Side-chain replacements in a nanobody against a fungal APSES-type domain

The starting design was a 120-residue nanobody (VHH) modelled against an HTH APSES-type domain-containing protein from Agaricomycetes, possibly a single domain of it. All structures and changes in binding were computed, not measured.

Target sequence: MSAQPSEQSTSGPRFRPYASPNHHVTKGRYITSNDPRGYIPVYEYPLNGQWIMLDMDDGYVLWTGIWKALGNNKADIVKIVDSQPDLAPRLRRVRGGYLKIQGTWMPYEIALRLARRVAWPIRHDLVPLFG

Starting design: QVQLVESGGGLVQPGGSLRLSCAASGFSIIFYALSWVRQAPGEGFEWVSSINVVDETYDGDSAKGRFTTSRDDAKNTLYLQMSNLQPEDTGVYYCATGTRFSDPSAFDSWGQGTQVTVSS

In silico complex, binder last:
Amino acid sequence: MSAQPSEQSTSGPRFRPYASPNHHVTKGRYITSNDPRGYIPVYEYPLNGQWIMLDMDDGYVLWTGIWKALGNNKADIVKIVDSQPDLAPRLRRVRGGYLKIQGTWMPYEIALRLARRVAWPIRHDLVPLFG
Amino acid sequence: QVQLVESGGGLVQPGGSLRLSCAASGFSIIFYALSWVRQAPGEGFEWVSSINVVDETYDGDSAKGRFTTSRDDAKNTLYLQMSNLQPEDTGVYYCATGTRFSDPSAFDSWGQGTQVTVSS
């Protein structure tokens, strides 16, 4: 029988970081009016002067953190991702609240697929996020 | 020198299959959405299909159910697998880069094209 995606979680945080000896993942909660919950609850860790963040509730990933940790600038996010009509409506943009949470957030699976293609240089540092 | 080179076209009978390739050089396809576009004799360009930067594919009406778009980043190559070809699929097939699907005027780079002829 071929494998199929399935959802197992029924309550509480549905996304958890993978264990890594090289990165210490902590929890955070960041107030912002740019989210219907009034805040964004995250697992987070620093990388290359940036923050890697995973939303505890829905698995959205702060792509801006990953992209800048690669040494790139945020203007490229607009060109590659934000300006694409097929992707833009699926993204969450945070422009208010703490600076560290500001940027483009994307669904976990989207972030994973994009990271496989463009974040290879830091792949070992993304283990807490993607395994 | 940014370059896209299509290949794999040819003469095929109705109902037949072809696989087109688009080899890119001078840039990496990793960072780009890619599209197939075709032009029948005496007509404008028709969008066939696209693949975005996260490997999701989008098909025009002519491609749905018959054509499959894919890519291989290691080979820097885009593919179009065509099946159940019909005479109305005859034309020159191009690959192109761009961020706006279905709007060929927005594409930045184009290949020279490869001829597909479906005739008995």

Residues are numbered sequentially along each chain, without an antibody scheme. In the nanobody's CDR1, Phe31 lay against target Trp67, Ile80 and Val118, and the backbone of Ile30 hydrogen-bonded to target Arg117. In CDR2, Val54 rested on the target helix bearing Ile110, Arg113 and Leu114, while Glu56 formed salt bridges with target Arg90 and Arg113. Asn52 and Tyr58 of CDR2 and Phe101 of CDR3 met Asp86 in a target loop, and framework Asp73 paired with target Arg117.

Each step modified the best design so far and was compared with it. Replacements always refer to the nanobody.

Step 1. Ala33Lys, Val54Tyr and Glu56Trp gave a much poorer predicted binder and were discarded. No reliable pose emerged. Large rings may have crowded the target helix where Val54 had fitted, and tryptophan could not replace Glu56's salt bridges.

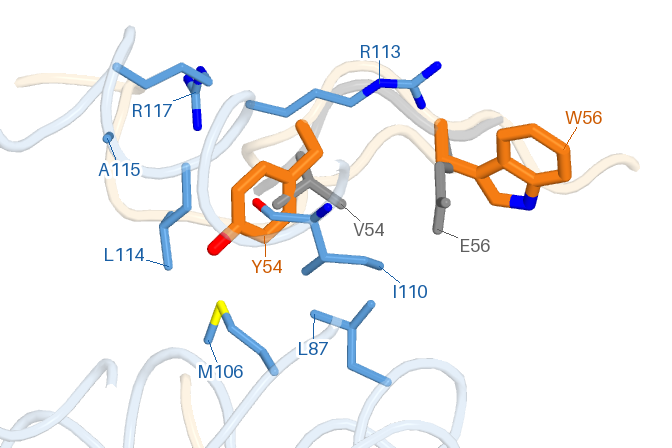
Val54Tyr and Glu56Trp laid onto the earlier pose near target Ile110, Arg113 and Leu114, with old side chains gray, new ones orange and target residues blue. The close-ups each come from a single predicted structure, whose polar contacts are dashed; the text counts only contacts that most of the models share.

Step 2. Glu56Ile with Tyr58Arg was predicted to impair binding and was dropped. The complex could not be modelled confidently. Arginine might complement target Asp86, but isoleucine offered no charge to target Arg90 and Arg113, the likelier cost.

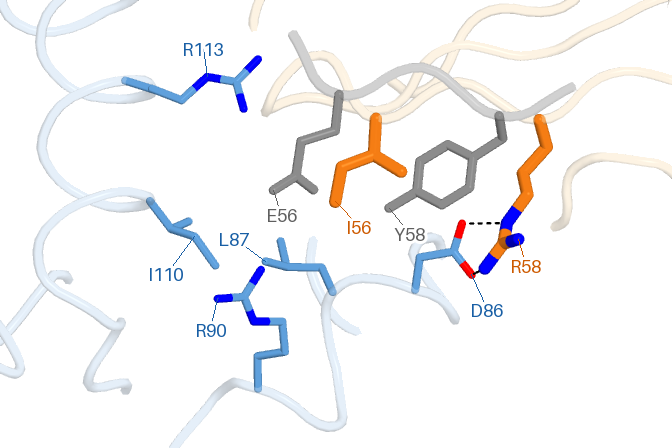
Glu56Ile and Tyr58Arg near target Asp86, Arg90 and Arg113.

Step 3. With Tyr32Asn and Val54Ile, predicted affinity rose, and both were carried forward. Ile54 retained valine's packing, reached target Leu87 and gained a backbone hydrogen bond to target Arg113. Asn32 grazed target Gln84, whereas tyrosine had lacked a steady partner. Fuller hydrophobic packing plausibly helped, although neither replacement was tested alone.

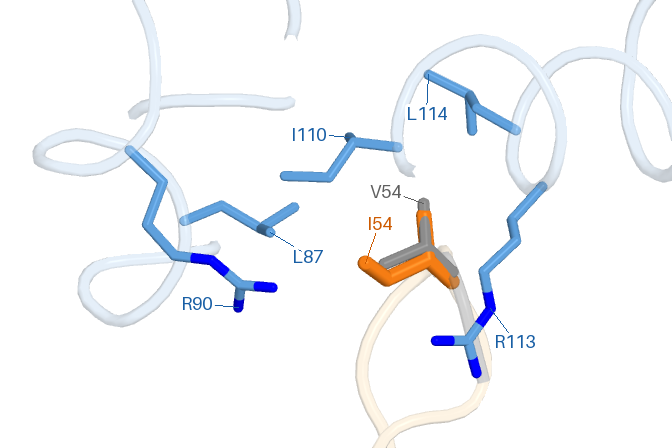
Val54Ile among target Leu87, Ile110, Arg113 and Leu114.

Step 4. Asn52Arg, Glu56Tyr and Thr99Leu were predicted to be strongly deleterious and were not kept. The nanobody found no dependable placement. The replacements altered Asn52's hydrogen bond to target Asp86, Glu56's salt bridges and CDR3's contact with target Pro85 all at once, leaving the cause unresolved.

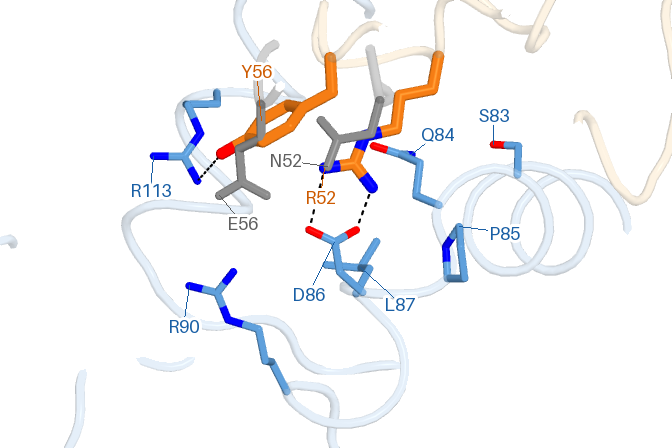
Asn52Arg and Glu56Tyr near target Asp86, Arg90 and Arg113.

Step 5. The variant with Ala33Leu, Asn52Val and Asp55Arg was expected to be a far weaker binder and was set aside. Its pose was uncertain. Valine could not reproduce Asn52's side-chain hydrogen bond, and arginine put a positive charge where Asp55 had paired with target Arg117. Either could have hurt.

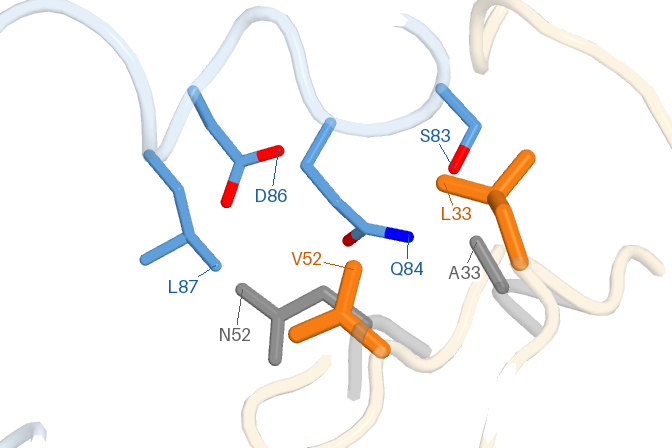
Asn52Val and Ala33Leu laid onto the earlier pose near target Ser83, Gln84 and Asp86.

Step 6. After Phe31Glu, Glu56Val and Tyr58Phe, predicted affinity fell, so the best design so far stood. The nanobody adopted another pose, with Val56 against target Arg123, His124 and Val127, and Phe58 against target Val127 and Gly131. Glu31 had no steady partner. Losing both an aromatic anchor and the Glu56 salt bridges probably undermined the original site.

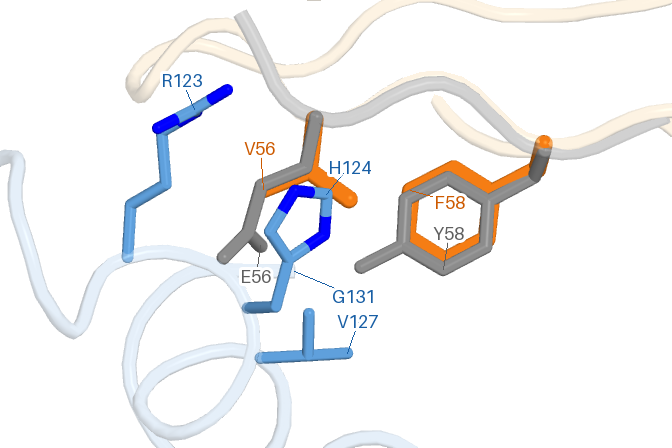
Glu56Val and Tyr58Phe near target Arg123, His124, Val127 and Gly131, with the old binder laid onto the new pose.

Step 7. Phe31Tyr, Ile54Val and Glu56Asn produced a much poorer predicted binder, which was discarded. No convincing pose was found. Tyrosine preserved a ring, and valine had been accommodated in the starting design, so suspicion fell mainly on losing the charge of Glu56.

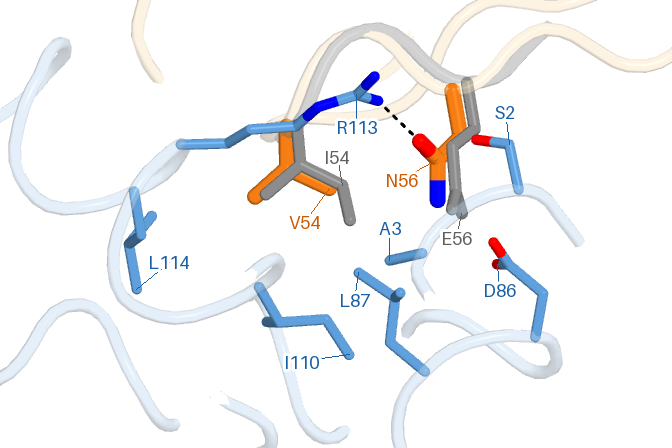
Ile54Val and Glu56Asn with target Asp86, Leu87, Ile110, Arg113 and Leu114.

Step 8. Ala33Leu with Val53Pro was predicted to be deleterious and was not retained. The placement was unreliable. Val53 had made backbone hydrogen bonds to target Gln84 and Arg117, which proline, rigid and lacking an amide hydrogen, could have disrupted. Leucine may also have crowded target Ser83 and Gln84, which Ala33 had only brushed.

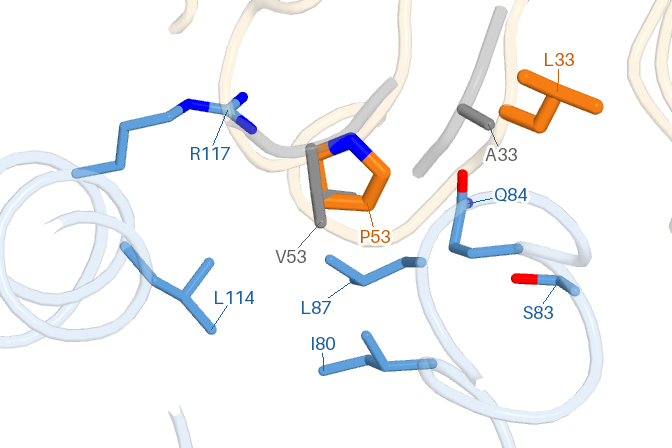
Val53Pro and Ala33Leu near target Ser83, Gln84, Leu114 and Arg117.

Step 9. Predicted affinity fell sharply with Ala33Thr, Asn52Tyr and Ile54Asp, and all were dropped. No pose could be trusted. Aspartate brought a charge to the spot where Ile54 had met target Leu87, Ile110 and Leu114, probably a costly burial, while Asn52's partnership with target Asp86 was also disturbed.

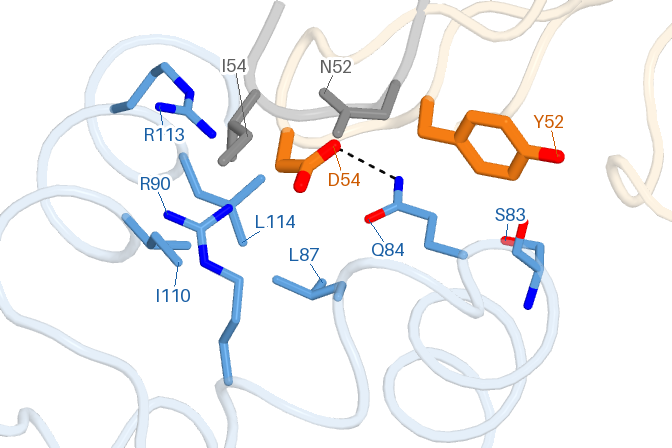
Ile54Asp and Asn52Tyr near target Gln84, Leu87, Ile110 and Leu114.

Step 10. Asn32Met and Tyr58Val were predicted to be roughly neutral and were not adopted. Met32 skimmed target Gln84 as asparagine had. Val58 lost tyrosine's hydrogen bond and packing with target Asp86, Ile30 stopped packing against target Arg117, and Ile54 left target Leu87. The contacts did not explain why these losses cost so little.

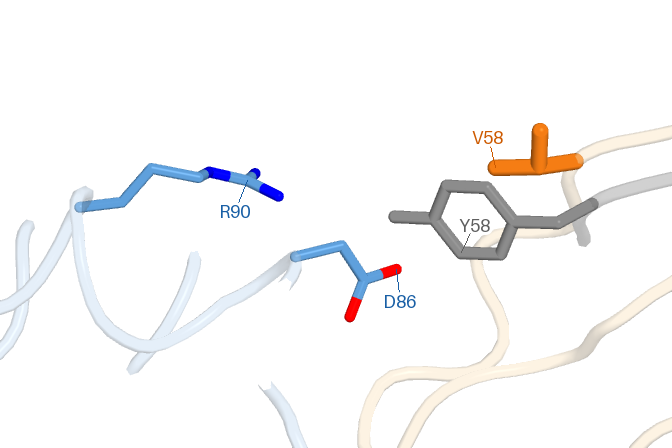
Tyr58Val near target Asp86 and Arg90.

Step 11. Phe31Tyr, Asp55Asn and Tyr58Arg were predicted to improve binding and entered the best design so far. Tyr31 kept the ring's contacts with target Trp67, Ile80 and Val118, and Arg58 lay against target Asp86 without tyrosine's hydrogen bond. Asn55 gave up the salt bridge to target Arg117, and Ile30 lost its packing there. Charge complementarity at position 58 may have helped, but the contacts offered no clear explanation. Tyr31 and Arg58 had each appeared in a poorer variant lacking Glu56, strengthening the case for that glutamate.

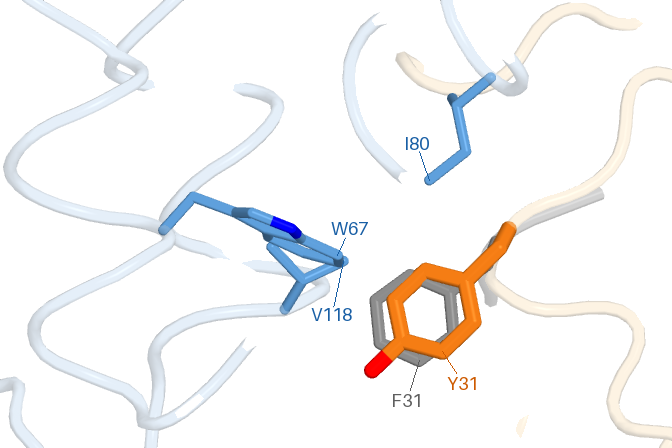
Phe31Tyr against target Trp67, Ile80 and Val118.

Step 12. Thr99Arg and Ala106Gly, both in CDR3, left predicted affinity about unchanged and were not kept. Arg99 brushed target Asp82 as well as threonine's neighbours, target Ser83 and Pro85, but formed no salt bridge. Position 106 still had no steady contact, while Phe101 gained packing on target Pro85. These positions seemed peripheral.

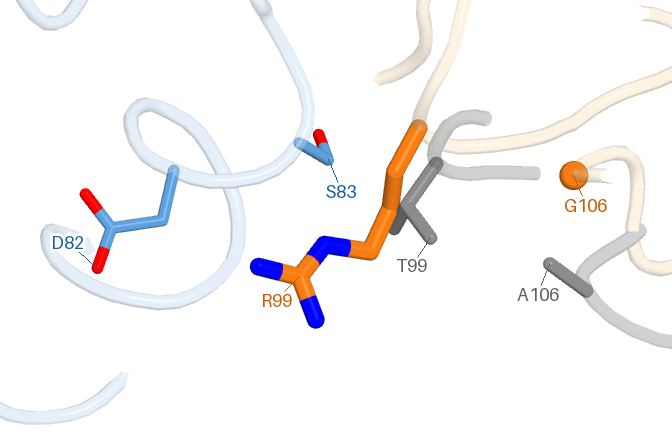
Thr99Arg and Ala106Gly with target Asp82 and Ser83.

Step 13. Ile29Leu, Tyr31Asp and Arg58Ala were predicted to impair binding severely and were discarded. The model settled on no credible pose. Since shortening position 58 had been tolerated in step 10, the likelier cause was the small, charged Asp31 facing hydrophobic target Trp67, Ile80 and Val118.

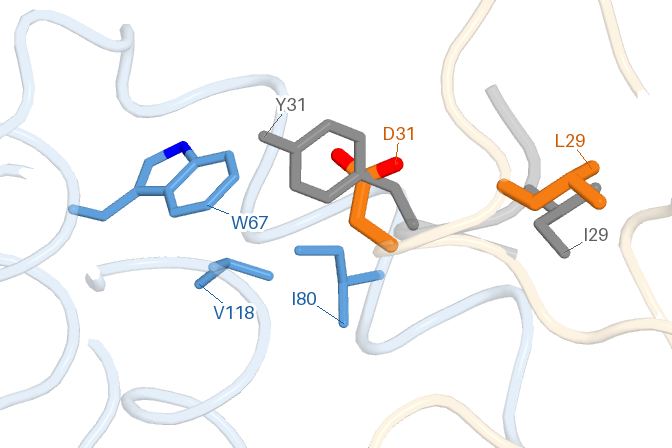
Tyr31Asp and Ile29Leu with target Trp67, Ile80 and Val118.

Step 14. Ile29Thr, Tyr31Phe and Ile54Leu yielded a poorer predicted binder, which was set aside. Thr29 and Leu54 kept their predecessors' contacts, and Ile30 regained packing on target Arg117. Phe31 lost target Ile80, although it had reached that residue in earlier designs. Subtle differences in fit may have mattered, but no single replacement could be blamed.

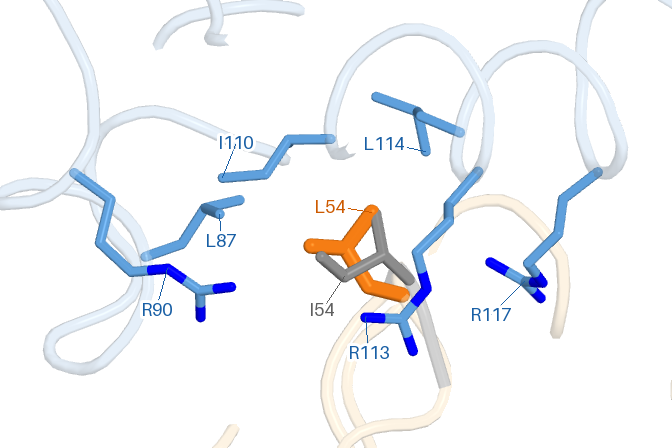
Ile54Leu among target Leu87, Ile110, Arg113 and Leu114.

Step 15. With Ile30Asp, Tyr31Ile and Glu56Tyr, the nanobody was expected to be a much weaker binder, and the variant was dropped. Its pose was again doubtful. As in step 6, the ring at position 31 and the charge at position 56 disappeared together, probably outweighing any attraction between Asp30 and target Arg117.

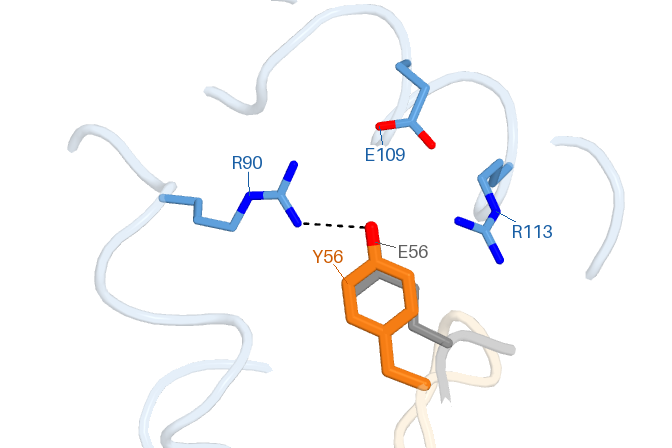
Glu56Tyr near target Arg90, Glu109 and Arg113.

Step 16. Ile29Gly, Ile30Arg and Ser102Arg were predicted to be beneficial and were retained. Arg30 kept the backbone hydrogen bond to target Arg117 and added a bond to that residue's backbone, despite their like charges. Gly29 and Arg102 had no steady contacts. Phe27 now packed against target Asp76 and Ile80, and the backbone of Tyr31 bonded to target Gln84. Glycine's flexibility may have let CDR1 settle closer, though its contribution was not isolated.

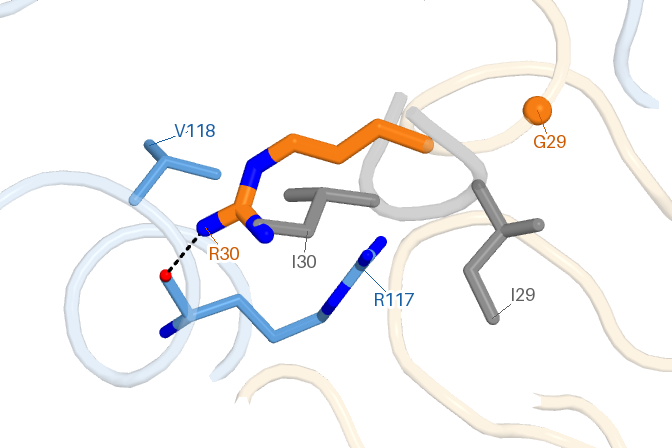
Ile30Arg and Ile29Gly near target Arg117 and Val118.

The best design overall came from step 16 and carried Ile29Gly, Ile30Arg, Phe31Tyr, Tyr32Asn, Val54Ile, Asp55Asn, Tyr58Arg and Ser102Arg. It was a far better predicted binder than the start, with a moderately confident interface. In that model, Asn32 hydrogen-bonded to target Ser83 and Arg58 formed a salt bridge with target Asp86.

Final design: QVQLVESGGGLVQPGGSLRLSCAASGFSGRYNALSWVRQAPGEGFEWVSSINVINETRDGDSAKGRFTTSRDDAKNTLYLQMSNLQPEDTGVYYCATGTRFRDPSAFDSWGQGTQVTVSS

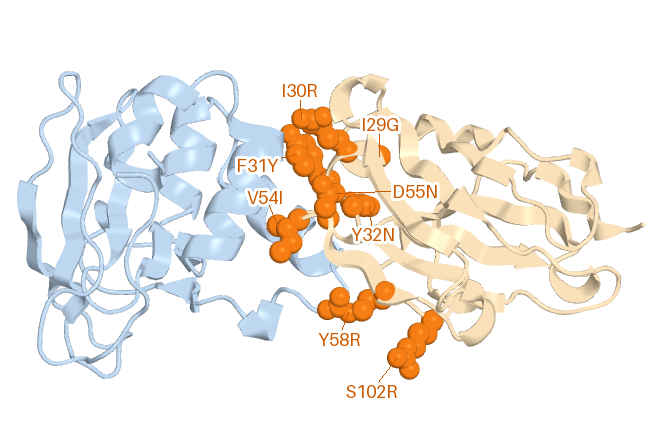
The whole final complex, with the target pale blue, the nanobody pale orange and side chains that differ from the start as orange spheres.

For this target, the predictions favored an aromatic residue at nanobody position 31, against target Trp67, Ile80 and Val118, and a branched hydrophobic residue at 54, isoleucine in the best designs, against target Ile110 and Leu114. They favored Glu56 opposite target Arg90 and Arg113, since every variant replacing it fared worse. Val53, Arg30 and Asp73 engaged target Arg117, and Phe27 extended the packing to target Ile80. Arginine suited position 58 beside target Asp86, although that contact appeared dispensable. The predictions argued against acids at 31 or 54, proline at 53, enlarging Ala33 and replacing Asn52. Because replacements were always made in groups, these preferences remained inferences.